Mutating a minibinder against a Stage 0 sporulation protein A homolog

The binder in this study covers two patches on its target, a Stage 0 sporulation protein A homolog from Eubacteriales. One is a helix and its neighboring strand, where nonpolar side chains lie among charged ones. The other is a stretch of loop and short helix near the C-terminus.

The target sequence, which may be one domain of the protein, is: MLKRKPVVLLIEDNENVNAANRQLLEREGYTVRIARSIAEAKRHTTGEEKVALLDIDLPDSDGLSFLPELCHLTDAVLVLSGNKEAAAMAVEGGAQGFIGKPYRLDELCRKVRTLVEPENAATAGRTQACQILPAFQQTKR

The starting design, a 79-residue minibinder, is: QYTLFLLVLDGYIFAVARDKNGKVIKALAIEIKEETEEMKKALEKFLGKPSKYKFDSEEEMKKAIDELLKVLKERGLIN

Predicted starting complex, target first:
Amino acid sequence: MLKRKPVVLLIEDNENVNAANRQLLEREGYTVRIARSIAEAKRHTTGEEKVALLDIDLPDSDGLSFLPELCHLTDAVLVLSGNKEAAAMAVEGGAQGFIGKPYRLDELCRKVRTLVEPENAATAGRTQACQILPAFQQTKR
Amino acid sequence: QYTLFLLVLDGYIFAVARDKNGKVIKALAIEIKEETEEMKKALEKFLGKPSKYKFDSEEEMKKAIDELLKVLKERGLIN
């Protein structure tokens, strides 16, 4: 049986960050592709990517606006940010994982591995607050 | 109407409150304390789905957020 390496897409403009993350992820058994801007990611995302790592702190404006499209095209999106407000909006927008900057490389590896494995990607936790507090029972999903 | 998004993910409670025009009023990421596996499972069971809650006023929404945080603090789940 031919085993294909899972594809991880890095959306990050910093060459030193990309080099470090590529080296780490390739050692872990992934095929790594890099897009250095949102525009490049839009042209090159194929839909075969298991995980996309999106740095939403990119200088070309709006990783958050791209996030819903990226979540649709890839199996899972892991967002990197140093900003709590941006992190919350990314999670609202569909990100399946979050890493705060600065981060350790072992943390990155663990979160990517979690999202690549089918059982974890399908079971990202979701619970209604309405069972805890009456004020939230007016809205159901 | 005002909307509140809530989700537990990766050891955090994420919340985004928006006004009637969709403008962000408040966005929070609050770290969940690692007390026991049982408490983590209970929290994920109750708050782990992305949910939107709707309120007629900002005051009602803020009161609901404050009550949620109070309960979570009382149960030792956040600081």

All structures and outcomes here are model predictions, and none has been checked by experiment. Each variant is made from the working design, the best so far, and compared with it. Mutations are always in the binder.

The first variant combines p.Val16Glu and p.Lys52Arg. Val16, on the binder's second strand, rests against target Ala88, Met89 and Glu92, while Lys52 has no steady contact. The variant ranks far worse, and no reliable bound arrangement emerges. A plausible cause is the new negative charge on a partly nonpolar patch beside target Glu92, though the two mutations are not separated.

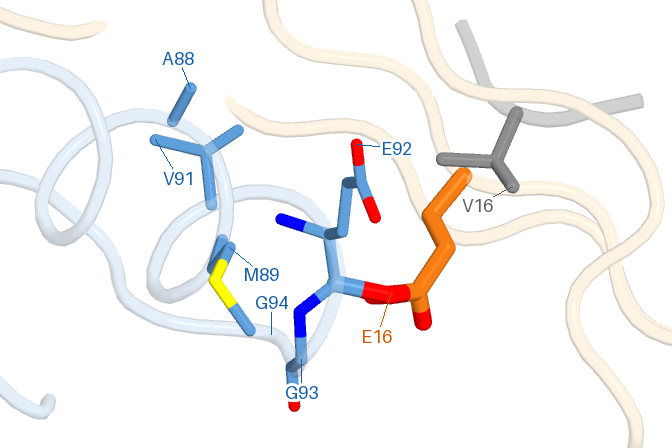
The p.Val16Glu site near target Ala88, Met89 and Glu92, with the old side chain gray, the new one orange and target residues blue. Throughout, dashed lines are the polar contacts of just the one model drawn; the description keeps to bonds found in a majority of the models.

Next come p.Phe14Leu and p.Leu47Glu. Phe14, also on the second strand, touches target Ala87, Ala88, Val91 and Phe98. Leu47, in the first helix, lies against target Ala129 and shares a backbone hydrogen bond with target Thr127. The pair scores far below the working design. Leu14 no longer reaches Ala87, Glu47 has no steady partner, and the binder shifts, losing the hydrogen bond from its Asp10 to the Phe98 backbone. Both patches lose packing, so either mutation could be responsible.

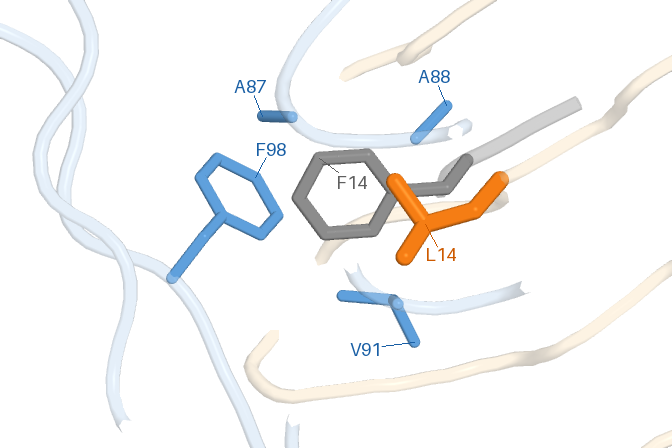
The p.Phe14Leu site with target Ala87, Ala88, Val91 and Phe98.

Another variant carries p.Thr3Ile and p.Leu28Asp. Thr3, on the first strand, makes no lasting target contact, and Leu28, on the third, only grazes target Ala88. This one is expected to be a stronger binder and becomes the working design. The binder settles differently, with Ile3 still off the interface and Asp28 brushing target Lys84 and Ala88. A negative charge may suit the neighborhood of Lys84, but no salt bridge appears and the contacts do not really explain the gain.

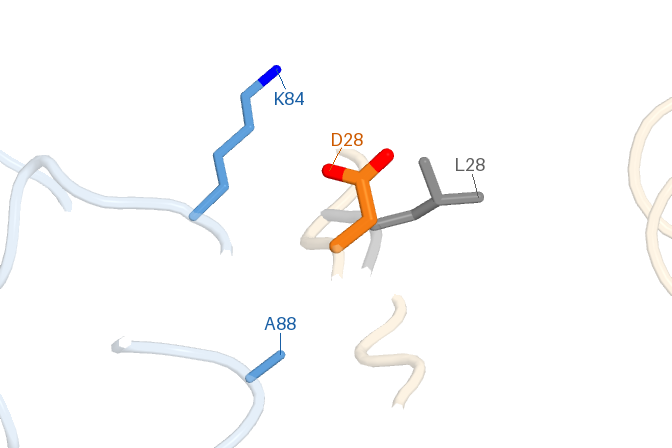
The p.Leu28Asp site with target Lys84 and Ala88.

With p.Leu6Trp and p.Arg18Lys, both patches are involved. Leu6, on the first strand, packs against target Phe136, and Arg18, on the second, forms a salt bridge with target Glu92. The combination is predicted to be very harmful. Lys18 keeps the bridge, but Trp6 hardly meets Phe136. The bulky indole probably fits poorly where leucine sits, making it the likelier culprit.

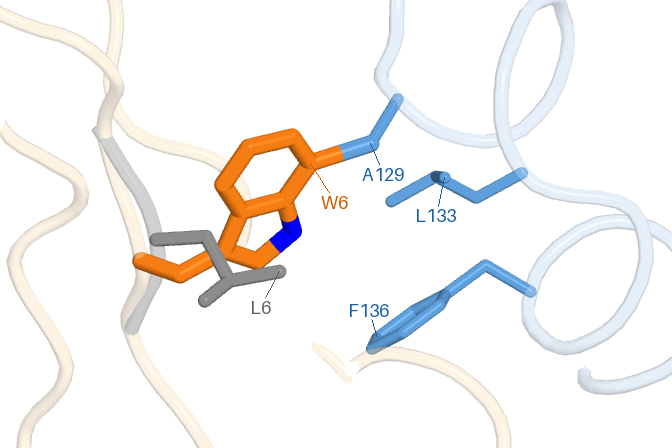
The p.Leu6Trp site with target Ala129, Leu133 and Phe136.

The mutations p.Lys45Thr and p.Lys52Gln replace lysines in the first helix and fourth strand, neither in steady contact with the target in the working design. The variant ranks about the same and is not kept. The new residues also stay clear of the target, which may explain the tolerance, although binder Ala64 and Val71 lose touch with target Phe136 and Leu133, respectively.

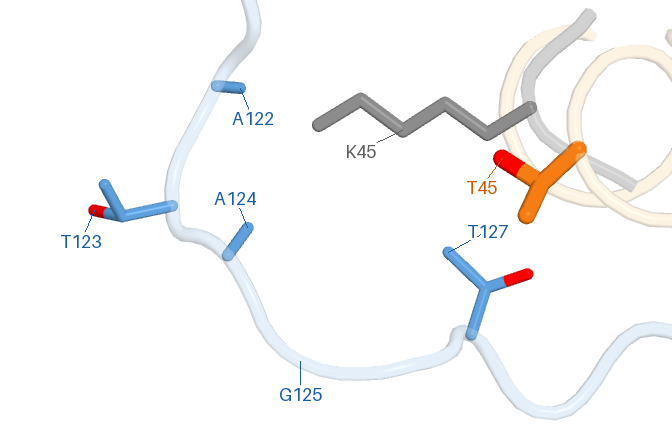
The p.Lys45Thr site with target Thr123, Gly125 and Thr127.

On the third strand, p.Ala27Ile and p.Ala29Asp alter alanines that sit against target Glu85 and Lys84, respectively. The result is expected to be a much weaker binder. The complex cannot be modelled with confidence, so new contacts are unknown. The strand may lie too close to the target helix for larger side chains, even an aspartate that might have paired with Lys84.

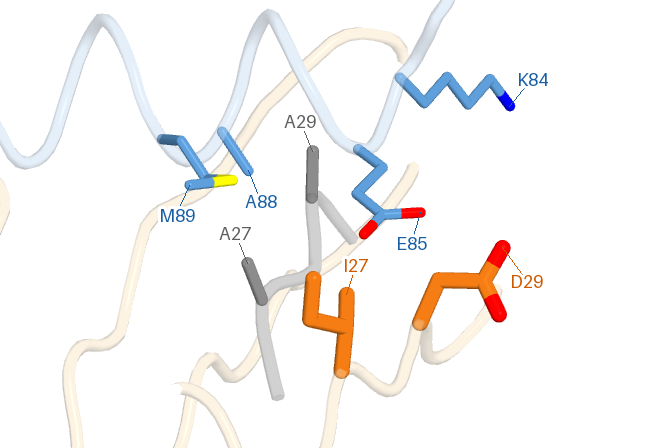
The p.Ala27Ile and p.Ala29Asp sites with target Lys84, Glu85, Ala88 and Met89.

Then p.Phe5Leu is paired with p.Ser51Gly. Phe5, on the first strand, covers target Val91 and Glu92, while Ser51, on the fourth, has no regular partner. This variant scores below the working design. The binder moves, Leu5 touches Glu92 but not Val91, and Gly51 stays off the target. Lost nonpolar coverage is a reasonable explanation, though glycine could also loosen its strand.

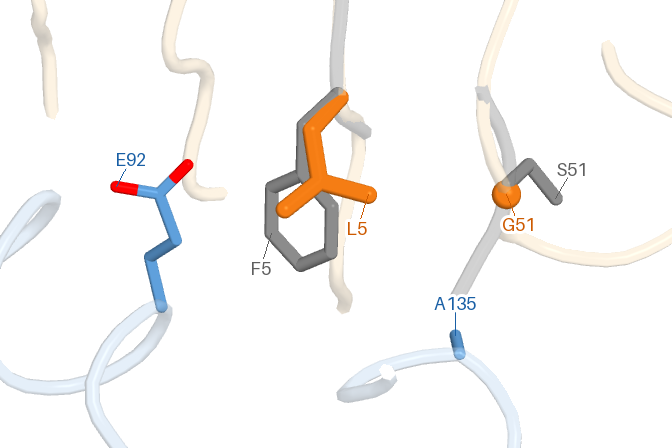
The p.Phe5Leu and p.Ser51Gly sites with target Glu92 and Ala135, the old binder laid onto the new pose.

The following variant has p.Ala27Tyr and p.Phe46Asn. Ala27 faces target Glu85, and Phe46, in the first helix, now leans on target Ala129 and Leu133. It ranks much worse. Tyr27 still meets Glu85, and Asn46 touches target Thr127 and Ile132, with a backbone hydrogen bond to Thr127. However, the binder is displaced and its Val16 leaves target Met89. Crowding at position 27 would fit both this result and the earlier isoleucine variant, without clearing Asn46.

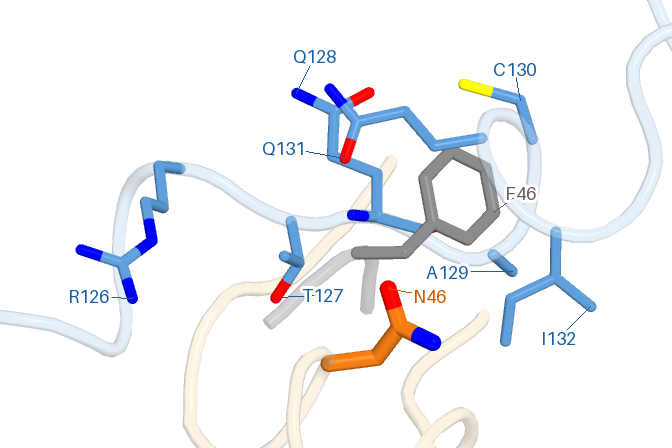
The p.Phe46Asn site with target Thr127, Ala129 and Ile132.

In p.Phe5Asn with p.Glu67Gln, the ring over target Val91 and Glu92 is replaced, along with a second-helix glutamate that skims target Ala135. The pair is predicted to be harmful. Asn5 hydrogen bonds to Glu92 but gives up Val91, Gln67 grazes target Leu133, and binder Val16 loses target Met89 as the complex rearranges. A hydrogen bond seems a poor trade for the aromatic packing.

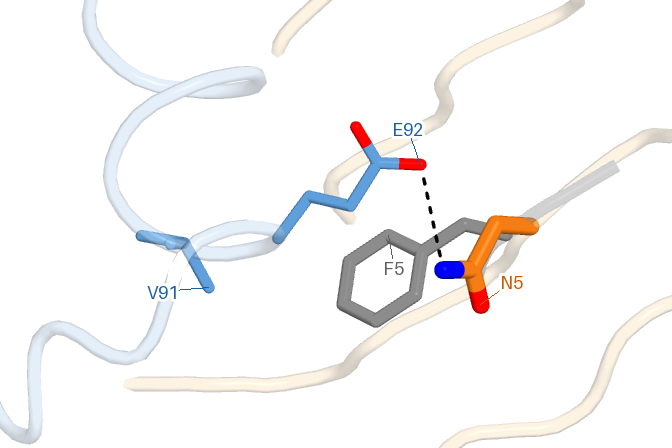
The p.Phe5Asn site with target Val91 and Glu92.

Two first-helix neighbors change in p.Lys45Trp and p.Phe46Met. Lys45 has no stable contact, and Phe46 touches target Ala129 and Leu133. The variant scores level with the working design, which stays in place. Trp45 picks up Ala129 and Met46 holds Leu133, so the same surface appears to be shared out differently, though binder Val71 loses its own contact with Leu133.

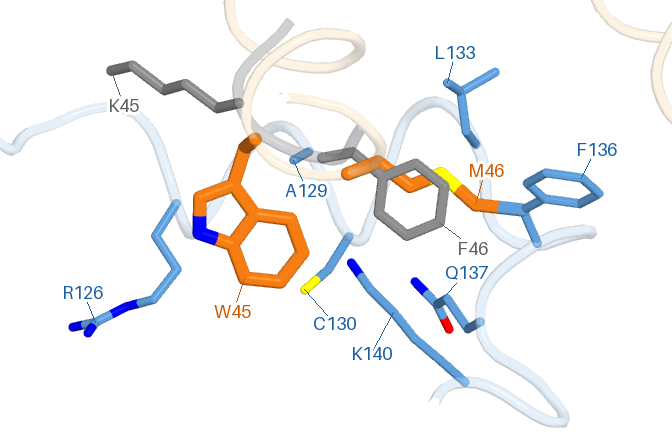
The p.Lys45Trp and p.Phe46Met sites with target Ala129, Leu133 and Phe136, the old binder laid onto the new pose.

The pair p.Phe5Gln and p.Tyr53His replaces Phe5, over target Val91 and Glu92, and the fourth strand's Tyr53, against target Phe136. It ranks far worse, with no trustworthy placement of the binder. Putting a more polar residue at each patch may weaken both at once, in keeping with the other replacements of Phe5.

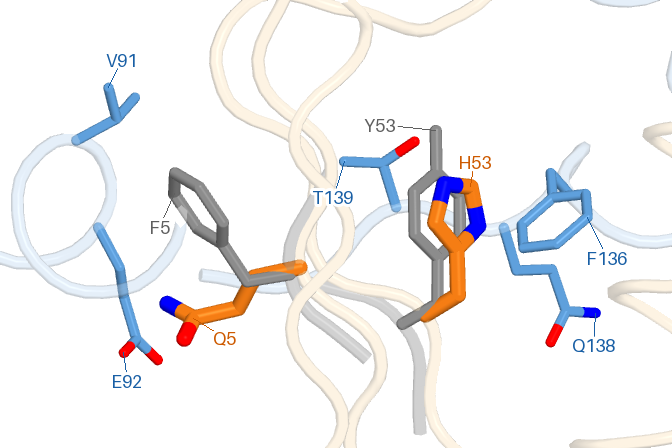
The p.Phe5Gln and p.Tyr53His sites with target Val91, Glu92 and Phe136, the variant laid onto the earlier design's pose.

At the end of the first strand come p.Leu9Ala and p.Asp10Asn. Leu9 packs against target Val91, Gln96 and Gly97. Asp10, in the adjoining loop, hydrogen bonds to the backbone of target Phe98 and forms a salt bridge with target Lys111. A much weaker binder is expected. Ala9 has no steady contact, and Asn10 retains only faint ones. Alanine is presumably too short to reach, and neutral asparagine cannot form the salt bridge, but their separate costs are unknown.

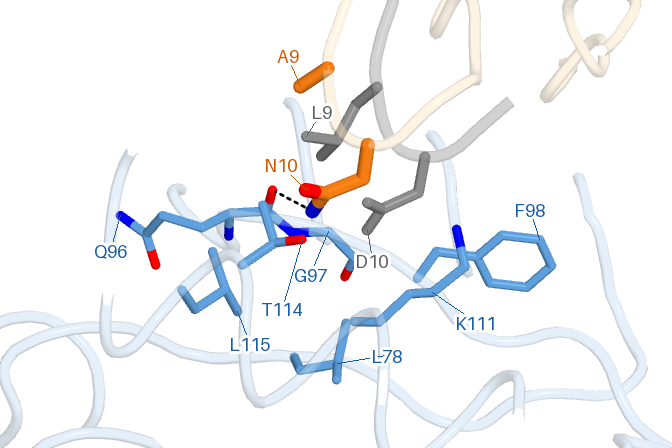
The p.Leu9Ala and p.Asp10Asn sites with target Gln96, Gly97, Phe98 and Lys111.

Next, p.Leu7Lys accompanies p.Val71Ile. Leu7, on the first strand, touches target Val91, and Val71, in the second helix, touches target Leu133. The variant scores above the working design and replaces it, so four mutations are now carried forward. Both new residues keep those partners, and binder Leu47 packs against target Ala129. Isoleucine may fill the space beside Leu133 better, while lysine's hydrocarbon stem can stand in for leucine. Neither can be credited alone.

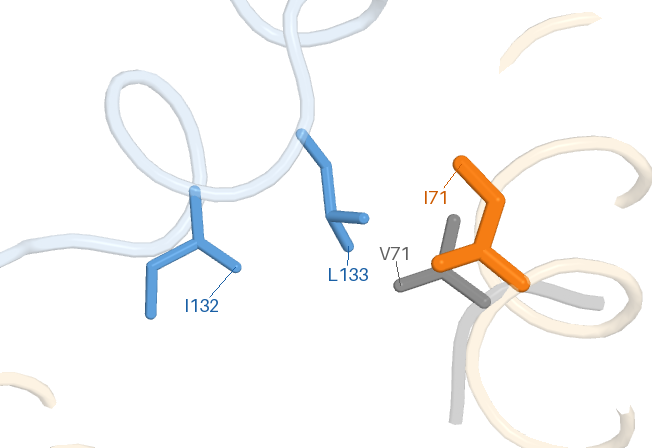
The p.Val71Ile site with target Ile132 and Leu133.

Now p.Phe14Leu returns, with p.Ala29Val. Phe14 spans target Ala87, Ala88, Val91 and Phe98, and Ala29 meets target Lys84. Together they are predicted to be strongly harmful. Val29 keeps Lys84 and adds Phe98, but Leu14 again misses Ala87, and binder Asp10 again loses its hydrogen bond to Phe98. The repetition suggests that the ring helps seat this part of the binder, although valine may add crowding.

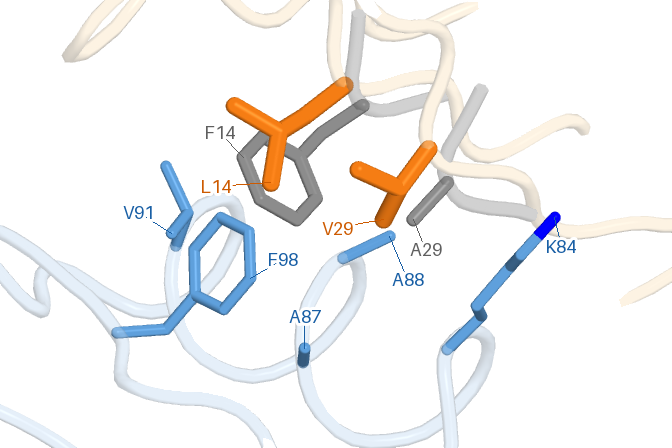
The p.Phe14Leu and p.Ala29Val sites with target Lys84, Ala87, Ala88, Val91 and Phe98.

With p.Leu9Val and p.Val16Phe, one side chain shrinks and another grows. Leu9 lies on target Val91, Gln96 and Gly97, and Val16 on target Ala88, Met89 and Glu92. The variant falls far below the working design and has no dependable bound structure. Valine may be too short at position 9 and phenylalanine too large at 16, suggesting that nonpolar character alone is not enough.

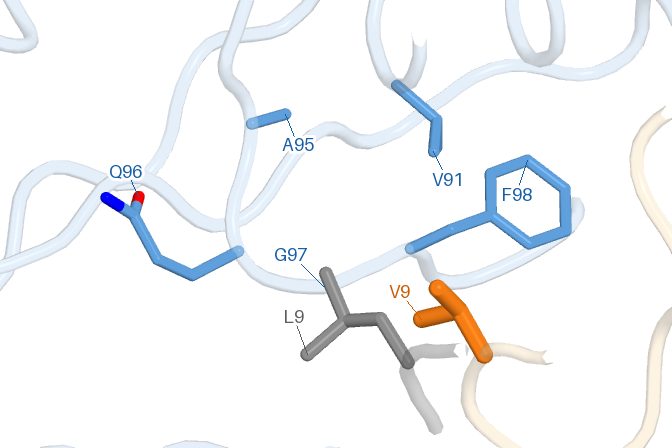
The p.Leu9Val site with target Val91, Gln96 and Gly97.

The mutations p.Leu6Lys and p.Leu9Phe replace the leucine against target Phe136 and the one against target Val91, Gln96 and Gly97. This variant ranks much worse. Phe9 retains its partners, but Lys6 makes no steady contact. The binder shifts, its Leu4 leaving Phe136 and its Leu68 leaving target Leu133. A charge at position 6 probably disrupts this nonpolar cluster, though Phe9 may contribute to the movement.

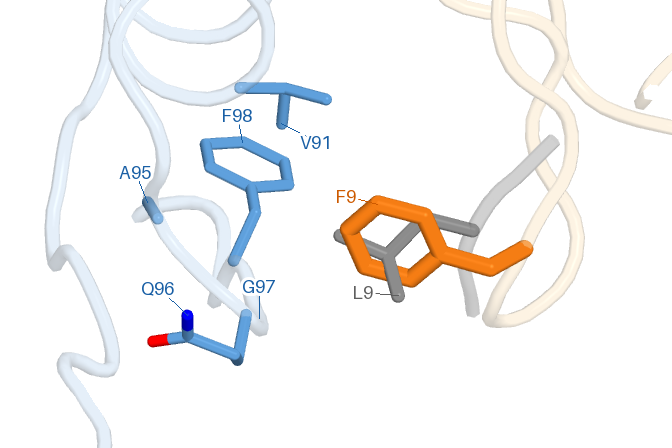
The p.Leu9Phe site with target Val91, Gln96 and Gly97, the old binder laid onto the new pose.

Another pairing is p.Val16Ile with p.Phe46Ala. Val16 touches target Ala88, Met89 and Glu92, while Phe46 lies against target Thr127 and Gln128 in the current working design. The variant is expected to be a weaker binder. Ile16 keeps the same partners, and Ala46 only brushes Gln128. Alanine may be too small to pack here, or isoleucine slightly too large for position 16.

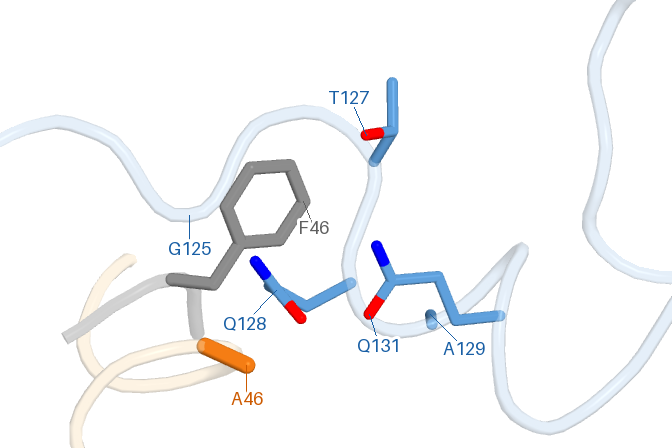
The p.Phe46Ala site with target Thr127, Gln128 and Ala129.

In p.Ala15Leu with p.Phe46Glu, the old residues are a second-strand alanine that grazes target Ala88 and the phenylalanine on target Thr127 and Gln128. The pair is predicted to be harmless, with no clear gain, and is not adopted. Leu15 remains marginal, while Glu46 packs against target Ala129 and Leu133. As with methionine, a longer side chain seems able to replace the ring.

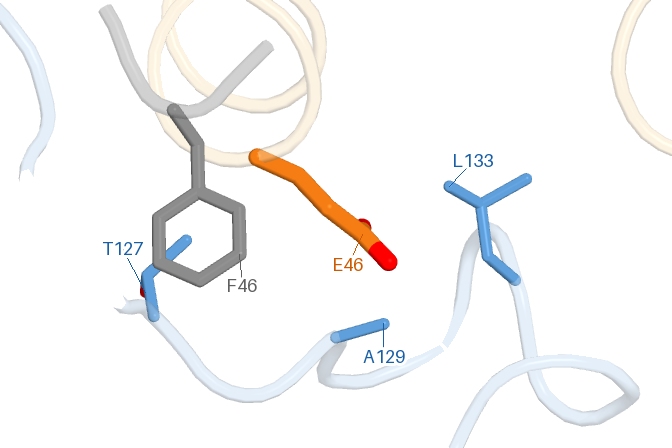
The p.Phe46Glu site with target Thr127, Ala129 and Leu133, the old binder laid onto the new pose.

The best design overall carries p.Thr3Ile, p.Leu7Lys, p.Leu28Asp and p.Val71Ile. It ranks far better than the start, and its interface is predicted with confidence.

Its sequence is: QYILFLKVLDGYIFAVARDKNGKVIKADAIEIKEETEEMKKALEKFLGKPSKYKFDSEEEMKKAIDELLKILKERGLIN

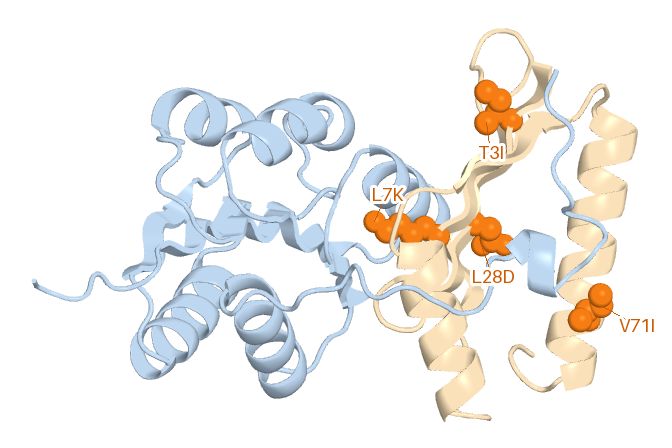
The final complex, with the target pale blue, the binder pale orange and the side chains that differ from the start as orange spheres.

Because mutations came in pairs, the lessons for single positions are inferences. Over the target helix and strand around Ala88, Val91 and Phe98, the predictions favor closely fitted nonpolar side chains: phenylalanine at binder positions 5 and 14, leucine at 9, valine at 16, and small alanines at 27 and 29. Around them, they favor an aspartate at 10 for target Lys111 and the Phe98 backbone, with a positive residue at 18 pairing with target Glu92.

At target Leu133 and Phe136, the predictions favor a nonpolar cluster that includes binder Leu4, Leu6, Tyr53, Phe55, Leu68 and Ile71. Peripheral positions such as 7, 28, 45 and 52 accept change, and 46 tolerates methionine or glutamate. They argue against extra bulk at 16, 27 and 29, charge at 6 or 16, tryptophan at 6, and smaller or more polar residues at 5, 9 and 14.